The starting design is a 72-residue helical minibinder that lays its first two helices against its target, the ribonuclease P protein component of Rickettsia peacockii. All structures and binding effects described here are computed, and none is measured.

Target sequence: MSITSLKNQKEFELINKLGKKLHERYFILVIATKLPKIFLESKYNTFLGIKVSRKLSKKAVVRNKIKRRIRHLIRIIVSDSSFKAIKFAMIIIPRKGFEEINFSHLNYELSKVILRNM

Starting binder sequence: PTQEELEQAYAVFNRLQAEFVRIAEGQGRSPAFLRKFKLQFFKLFDNLVAAGKSKPEIIKALEEFKAAWVAQ

The predicted pose of the binder on its target:
Amino acid sequence: MSITSLKNQKEFELINKLGKKLHERYFILVIATKLPKIFLESKYNTFLGIKVSRKLSKKAVVRNKIKRRIRHLIRIIVSDSSFKAIKFAMIIIPRKGFEEINFSHLNYELSKVILRNM
Amino acid sequence: PTQEELEQAYAVFNRLQAEFVRIAEGQGRSPAFLRKFKLQFFKLFDNLVAAGKSKPEIIKALEEFKAAWVAQ
Repeated sequence: MSITSLKNQKEFELINKLGKKLHERYFILVIATKLPKIFLESKYNTFLGIKVSRKLSKKAVVRNKIKRRIRHLIRIIVSDSSFKAIKFAMIIIPRKGFEEINFSHLNYELSKVILRNM
Repeated sequence: PTQEELEQAYAVFNRLQAEFVRIAEGQGRSPAFLRKFKLQFFKLFDNLVAAGKSKPEIIKALEEFKAAWVAQ
């Protein structure tokens, strides 16, 4: 598997500091392409963090469903395109309406923003 | 395109890309060839959307692009 999760709060803070912050209609994307040595030494190519606010939903079941949807989408995007040319890390913060948009539309929106900012 | 047209066109985009990959792998094409197609194919889609093209216009362009690459 070419993709893995950010492991801890320290890694989240590091990517949040280094990454470019992109505010989109359905999500906020923090993307970093110039990575510290700890990520460069990893066998994984893509590092994914997901933050789902309690303001988006107070129900943990709903927040976990959103997380699974994001992981699935990113796995498809990375596998079905040529994003593997460089290592990168990202944090995805879904906004209101994220869980309601069509899978195909969300796939396009995520792919577009990621590709434009690599 | 409208939001609905975009969703439908992108579903076709993904189907056509998957079809191309199967054909190209059957032709013995390299991973580098496949990567180049995928990047250019996405760029074409994005450019057509940005230009305000309709769903039929987008689909026609995608099919022609794929056919040209299959024949290559």

Residue numbers above 72 always belong to the target. On binder helix 1, Gln3 and Glu7 meet the target's His105, while Leu6 and Tyr10 lie against its Tyr108. Helix 2 surrounds the same tyrosine with Phe42, Phe45 and Asp46, and Asp46 also forms a salt bridge with target Arg116. Earlier in that helix, Arg35 and Lys38 reach a target loop at Ser82 and Asp80. Each step mutates the parent, meaning the best design so far, and is compared with it.

Step 1 is Gln3→Glu + Glu7→Asp + Ala18→Lys + Leu39→Ile. Gln3 and Glu7 contact target His105, Ala18 has no steady partner, and Leu39 grazes Ser82 and Leu115. The variant is a poorer predicted binder and is dropped. It has no reliable modelled placement, so contacts cannot show which mutation is responsible.

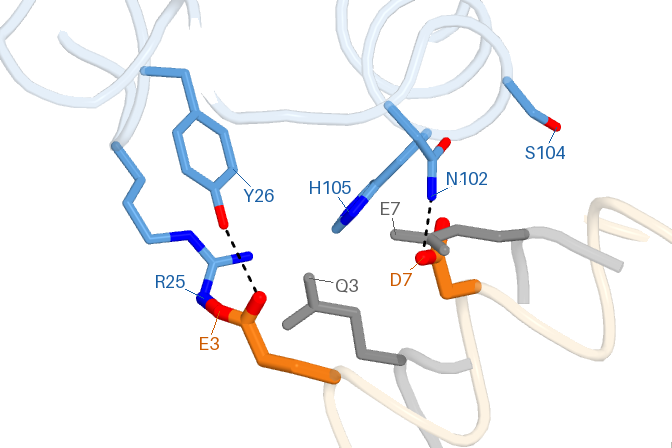
Glu7→Asp and Gln3→Glu with target Arg25, Tyr26, Asn102, Ser104 and His105; in close-ups, old side chains are gray, new ones orange and target residues blue. Each close-up shows one of several predicted models, with close polar atoms joined by dashes; the description keeps to bonds found in a majority of the models.

Step 2 makes Leu6→Phe + Leu39→His + Phe45→Leu. Leu6 and Phe45 touch target Tyr108 from different helices, while Leu39 hardly reaches the target. The predicted effect is strongly positive, and this becomes the parent. Phe6 and Leu45 still meet Tyr108, and His39 rests on Leu115 and Arg116. The binder shifts, giving up packing at His105 and Asn102 as Glu25 and Pro31 engage the target loop. Moving an aromatic ring from helix 2 to helix 1 may allow a better seating around Tyr108, though no mutation is isolated.

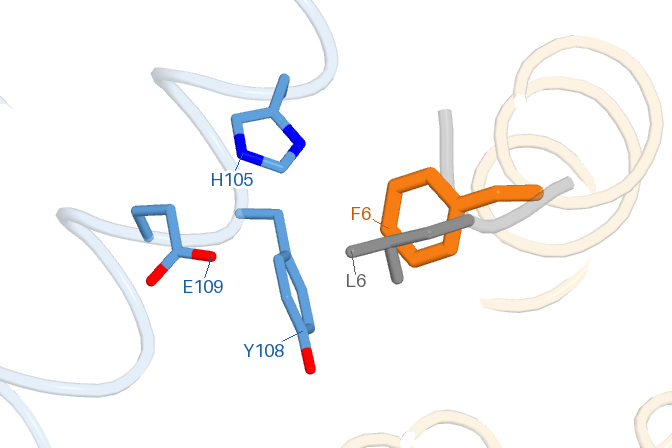
Leu6→Phe beside target His105, Tyr108 and Glu109.

Step 3 combines Tyr10→Thr + Glu25→Thr + Pro31→Ser + Asp46→Ser. Tyr10 hydrogen-bonds to target Asn107 and Glu25 to Ser81, Pro31 lies on Ser82 and Lys84, and Asp46 bonds to Tyr108 and pairs with Lys112. The set is predicted to destabilize the complex greatly. No dependable pose remains, plausibly because small polar replacements remove reach and charge at both ends of the interface.

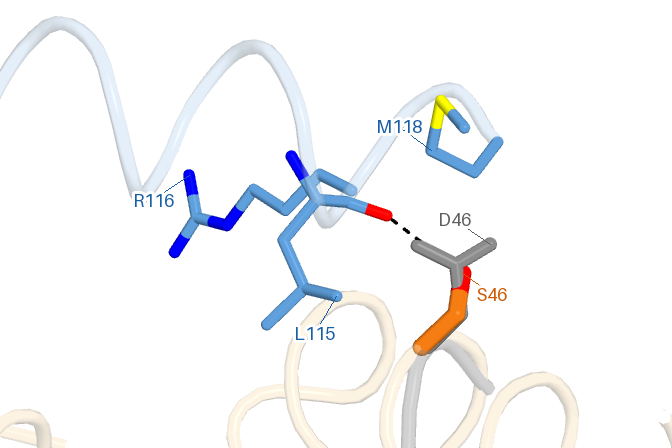
Asp46→Ser with target Leu115, Arg116 and Met118, the old binder laid onto the new pose.

Step 4 is the single mutation Arg35→Lys on helix 2. The arginine hydrogen-bonds to the backbone of target Ser82 and lies against Ser82 and Ile86. The result is a far poorer predicted binder, which cannot be placed with confidence. Since lysine keeps the positive charge, the position probably depends on arginine's longer reach and flat guanidinium group, which can pack and donate several hydrogen bonds at once.

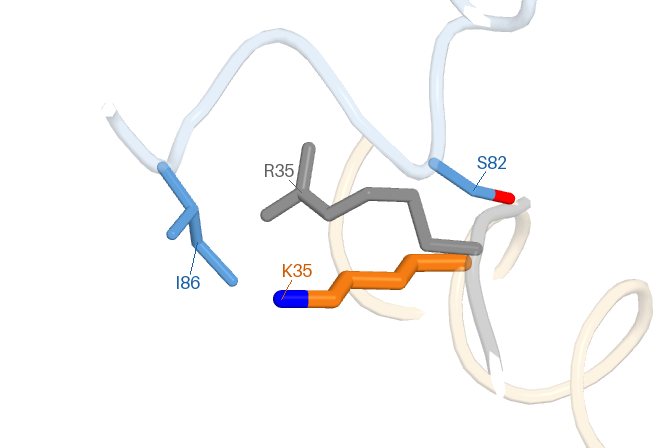
Arg35→Lys with target Ser82 and Ile86, the old binder overlaid on the new pose.

Step 5, His39→Leu, restores the starting residue where histidine contacts target Leu115 and Arg116. The predicted effect is slightly positive, and the leucine is carried forward. It keeps both partners, and Tyr10 gains contact with Ser104. An aliphatic side chain likely suits Leu115 and the hydrocarbon stem of Arg116 a little better. This also suggests that the gain in step 2 comes from position 6, position 45 or both.

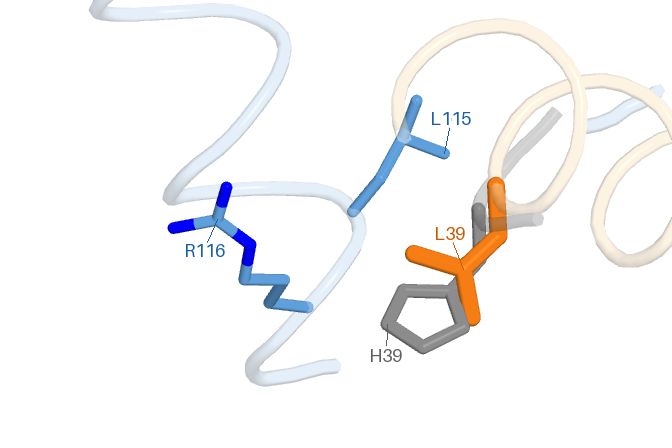
His39→Leu next to target Leu115 and Arg116.

Step 6 applies Lys38→His + Phe42→Ile + Asp46→Trp along helix 2. Lys38 forms a salt bridge with target Asp80, Phe42 sits among Tyr108, Ser111, Lys112 and Leu115, and Asp46 pairs with Lys112 and Arg116. The predicted effect is strongly negative, leaving no trustworthy pose. Lost charge pairing on either side of a reshaped hydrophobic contact is a reasonable explanation, but the three effects cannot be separated.

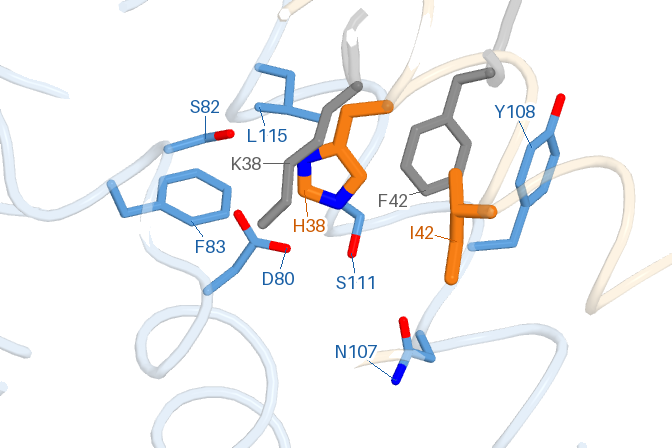
Lys38→His and Phe42→Ile with target Asp80, Ser82, Tyr108, Ser111 and Leu115.

Step 7 tests Leu34→Asn, where the leucine of helix 2 covers target Ser81 and Ser82. This is predicted to destabilize the complex slightly, so leucine stays. Asn34 only brushes Ser82. Although the serines are polar, nonpolar bulk seems to serve better here than an amide that finds no hydrogen bond.

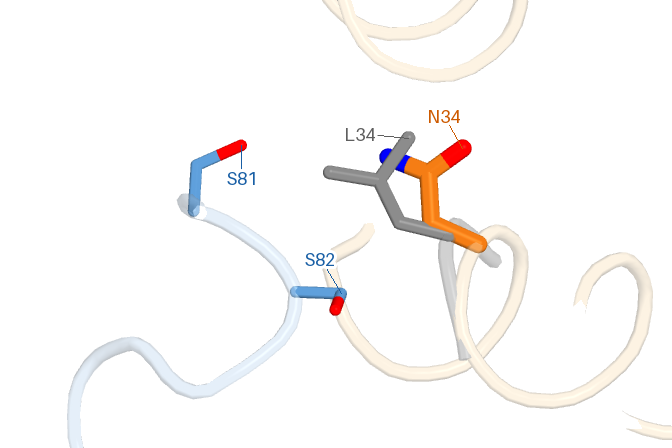
Leu34→Asn beside target Ser81 and Ser82.

Step 8 brings Pro31→Glu + Leu34→Ile + Arg35→Lys + Lys38→Gln. All four original residues touch target Ser82, with Arg35 also reaching Ile86 and Met118, and Lys38 pairing with Asp80. The variant is a much poorer predicted binder whose position on the target is uncertain. Given step 4, losing Arg35 could be enough, so little can be inferred about the other mutations.

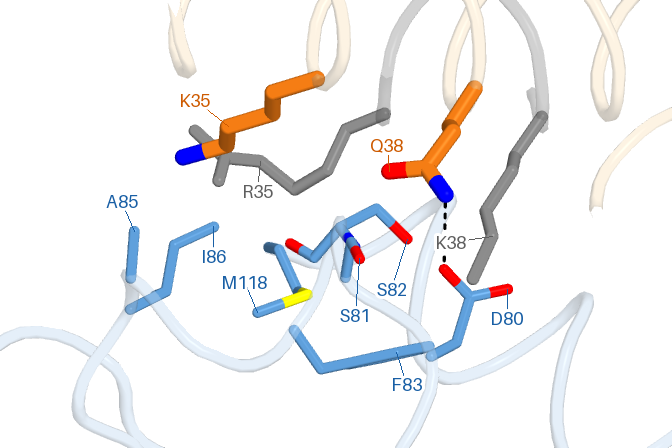
Lys38→Gln and Arg35→Lys with target Asp80, Ser81, Ser82, Ile86 and Met118.

Step 9 is Val21→Thr + Pro31→Tyr + Arg35→Trp + Phe42→Asn. Val21 skims target Asp80 and Ser81, Pro31 and Arg35 contact the same loop, and Phe42 lies on the target helix. Together they are predicted to destabilize the complex severely. No clear pose emerges, perhaps because the guanidinium at 35 and the nonpolar bulk at 42 disappear together.

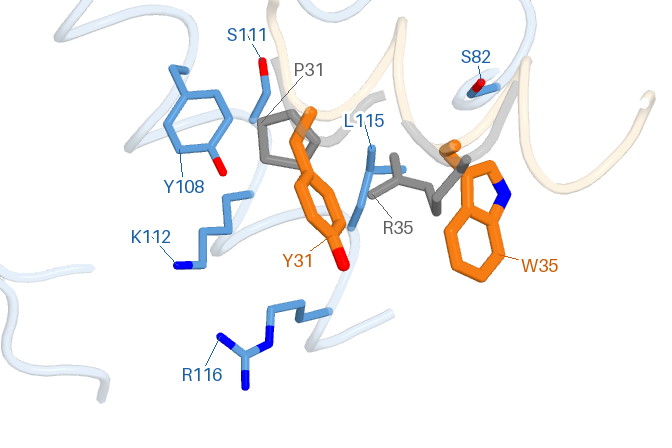
Pro31→Tyr and Arg35→Trp with target Ser82, Tyr108, Lys112, Leu115 and Arg116, the old binder laid onto the new pose.

Step 10 makes Phe42→Met alone, amid target Tyr108, Ser111, Lys112 and Leu115. The predicted effect is about neutral, and the parent keeps phenylalanine. Met42 holds the same partners and makes a backbone hydrogen bond to Tyr108, while the contacts of helix 1 rearrange. The site appears to need a sizeable hydrophobic group that fits, which need not be aromatic.

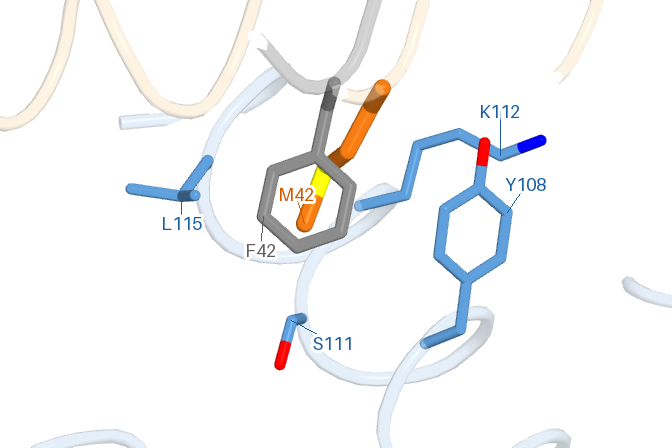
Phe42→Met among target Tyr108, Ser111, Lys112 and Leu115.

Step 11 joins Phe6→Tyr + Glu7→Thr + Leu34→Gln + Arg35→Thr. Phe6 touches target Tyr108, Glu7 hydrogen-bonds to Asn102, and Leu34 and Arg35 lie on the loop around Ser82. A far poorer predicted binder results, without a credible bound arrangement. Threonine is probably too short to replace Arg35, although the other mutations may contribute.

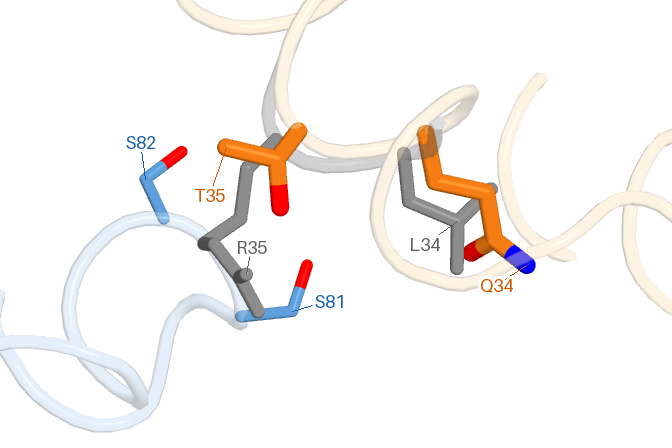
Arg35→Thr and Leu34→Gln with target Ser81 and Ser82, the old binder overlaid on the new pose.

Step 12 introduces Glu25→Lys + Pro31→Glu + Leu34→Ile + Lys38→Gln. Glu25 bonds to target Ser81, Pro31 and Leu34 cover the loop, and Lys38 pairs with Asp80. The predicted effect is strongly negative. Lys25 sits near the like-charged Lys84, Glu31 and Ile34 make little or no contact, and Gln38 keeps Ser82 but has no salt bridge. Arg35 also loses its bond to the Ser82 backbone. The cost probably reflects a general loosening at the loop.

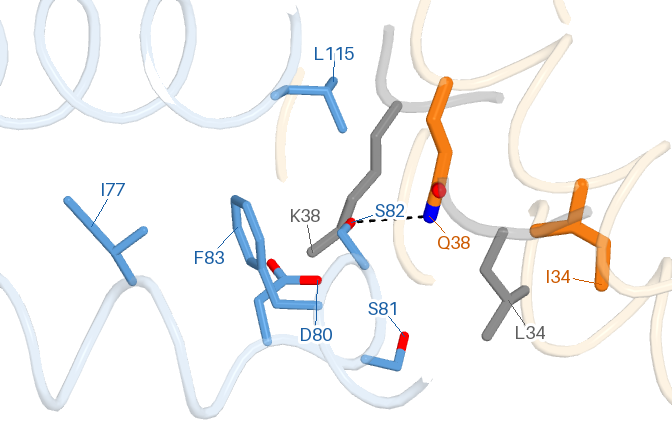
Lys38→Gln and Leu34→Ile with target Asp80, Ser81, Ser82 and Leu115.

Step 13 is Pro31→Tyr, early in helix 2, where proline rests on target Ser82 and Lys84. It is predicted to stabilize the complex slightly and enters the parent. Tyr31 lies against Ser81 and Ala85. On helix 1, Tyr10 moves its hydrogen bond from Asn107 to His105, and Phe13 replaces Phe6 against Tyr108. The broad ring may cover the loop a little better, since the same helix 1 rearrangement brings no gain in step 10.

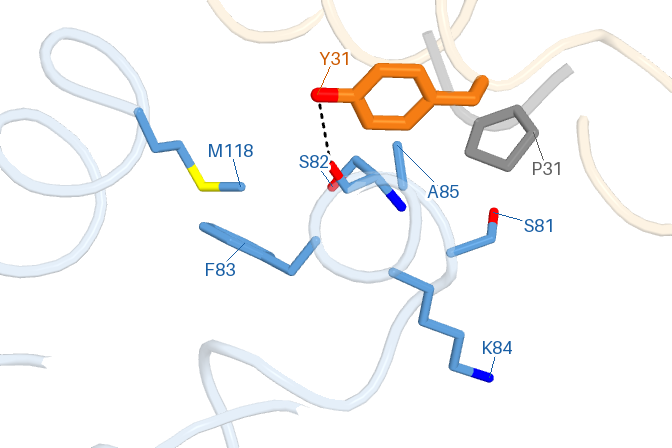
Pro31→Tyr beside target Ser81, Ser82, Lys84 and Ala85.

Step 14 alters helix 1 with Glu7→Asn + Gln8→Glu + Arg15→Lys + Glu25→Lys. Glu7 touches target Asn102, Gln8 and Arg15 have no steady partners, and Glu25 bonds to both the side chain and backbone of Ser81. This is a much poorer predicted binder. Asn7 moves to Ser104, positions 8 and 15 stay out of contact, and Lys25 scarcely reaches Ser81. Losing the hydrogen-bond acceptor at 25 is a likely cause, consistent with step 12 but not isolated.

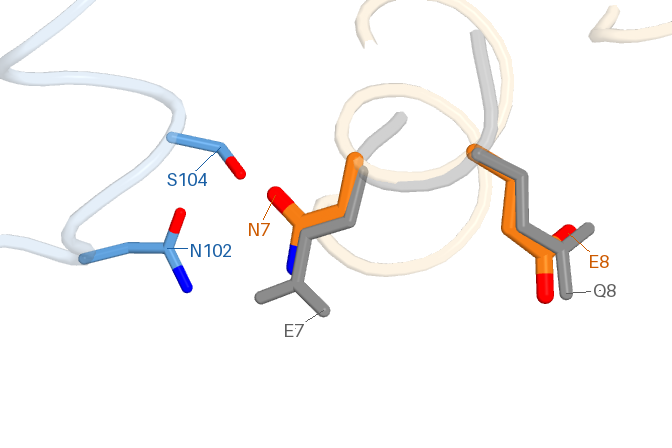
Glu7→Asn and Gln8→Glu with target Asn102 and Ser104, the old binder laid onto the new pose.

Step 15 combines Glu7→Asp + Phe13→His + Tyr31→Pro + Leu45→Met. Glu7 contacts target Asn102, Phe13 and Leu45 touch Tyr108, and Tyr31 lies on Ser81 and Ala85. The variant is a better predicted binder and becomes the parent. Asp7, His13 and Met45 keep their predecessors' partners, and Pro31 meets Ser81, Ser82 and Lys84. Glu25 and Leu34 add packing against Ser81, and Arg35 regains its bond to the Ser82 backbone. Because tyrosine alone is slightly favored over proline, the gain may come from the other mutations or from the combination.

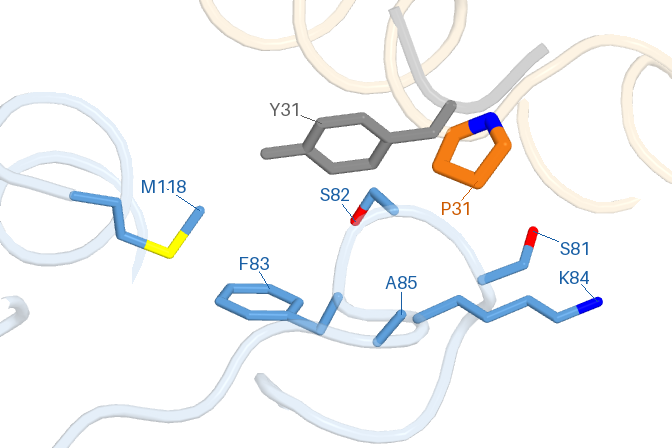
Tyr31→Pro beside target Ser81, Ser82, Lys84 and Ala85.

Step 16 makes Glu4→Lys + Glu25→Arg + Pro31→Gln + Glu63→Arg. Glu4 and, on helix 3, Glu63 lack steady target contacts, whereas Glu25 bonds to Ser81 near Asp80 and Pro31 covers the loop. The predicted effect is negative. Arg25 nevertheless forms a salt bridge with Asp80, and both it and Gln31 hydrogen-bond to Ser81. Val21 and Leu34 lose their packing on the loop, which may outweigh the new polar bonds.

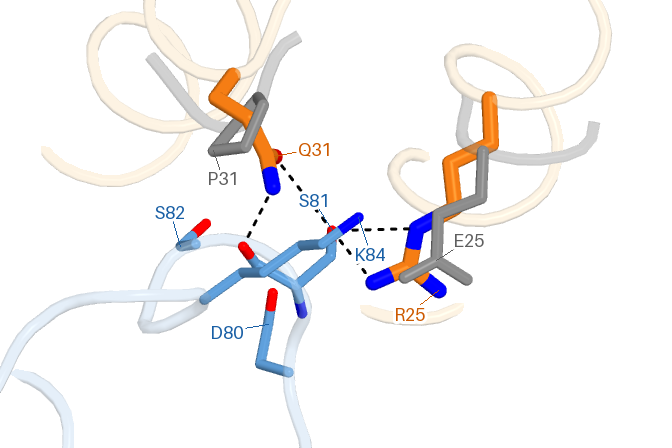
Pro31→Gln and Glu25→Arg with target Asp80, Ser81, Ser82 and Lys84.

Step 17 is Asp7→Leu + Tyr10→Gln + Ala11→His + Lys38→Asn. Asp7 touches target Asn102, Tyr10 spans Ser104, His105 and Tyr108, Ala11 grazes Ser104, and Lys38 pairs with Asp80. The set is predicted to destabilize the complex and is not kept. Leu7 meets His105, Gln10 bonds to His105 and Glu109, and His11 bonds to Ser104, while Asn38 retains only a bond to Ser82. The added hydrogen bonds, which must compete with water, apparently do not repay the lost ring and salt bridge.

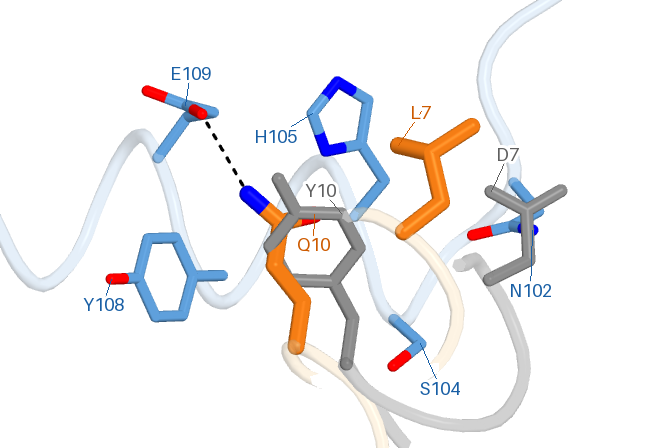
Tyr10→Gln and Asp7→Leu with target Asn102, Ser104, His105, Tyr108 and Glu109.

The best design of the series is the one from step 15, which differs from the start by Leu6→Phe + Glu7→Asp + Phe13→His + Phe45→Met. It is a far better predicted binder than the starting design, and its interface is modelled with confidence.

Final binder sequence: PTQEEFDQAYAVHNRLQAEFVRIAEGQGRSPAFLRKFKLQFFKLMDNLVAAGKSKPEIIKALEEFKAAWVAQ

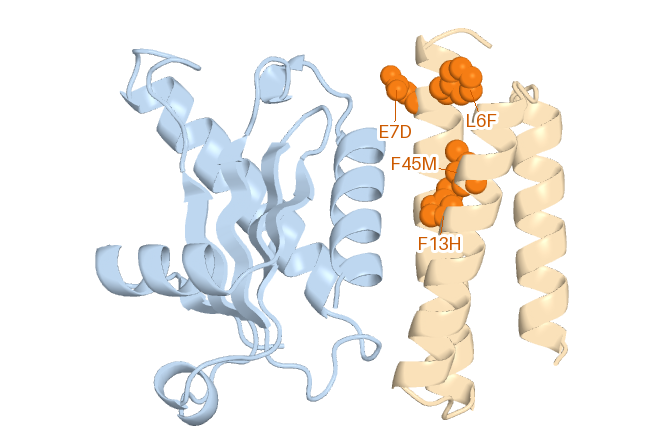
The whole final complex, with the target pale blue, the binder pale orange and side chains that differ from the start as orange spheres.

The predictions favor a binder that holds both the target helix around Tyr108 and the loop from Asp80 to Ile86. At the loop, the clearest requirement is arginine at binder position 35, where even lysine is strongly disfavored. Leu34 helps modestly, and position 31 accepts a packing ring, either proline or tyrosine. Glu25 bonding to Ser81 and Lys38 pairing with Asp80 also look valuable, though that evidence comes only from combined mutations.

Along the target helix, the predictions favor phenylalanine or methionine at 42 and, narrowly, leucine over histidine at 39. The best design surrounds Tyr108 with Tyr10, His13 and Met45, carries Phe6, and sets Asp46 against Lys112 and Arg116, although none of these is tested alone. The changes to avoid are replacing Arg35 and, less certainly, placing a positive residue at 25, removing the charge at 38 or 46, or trading established packing for extra hydrogen bonds.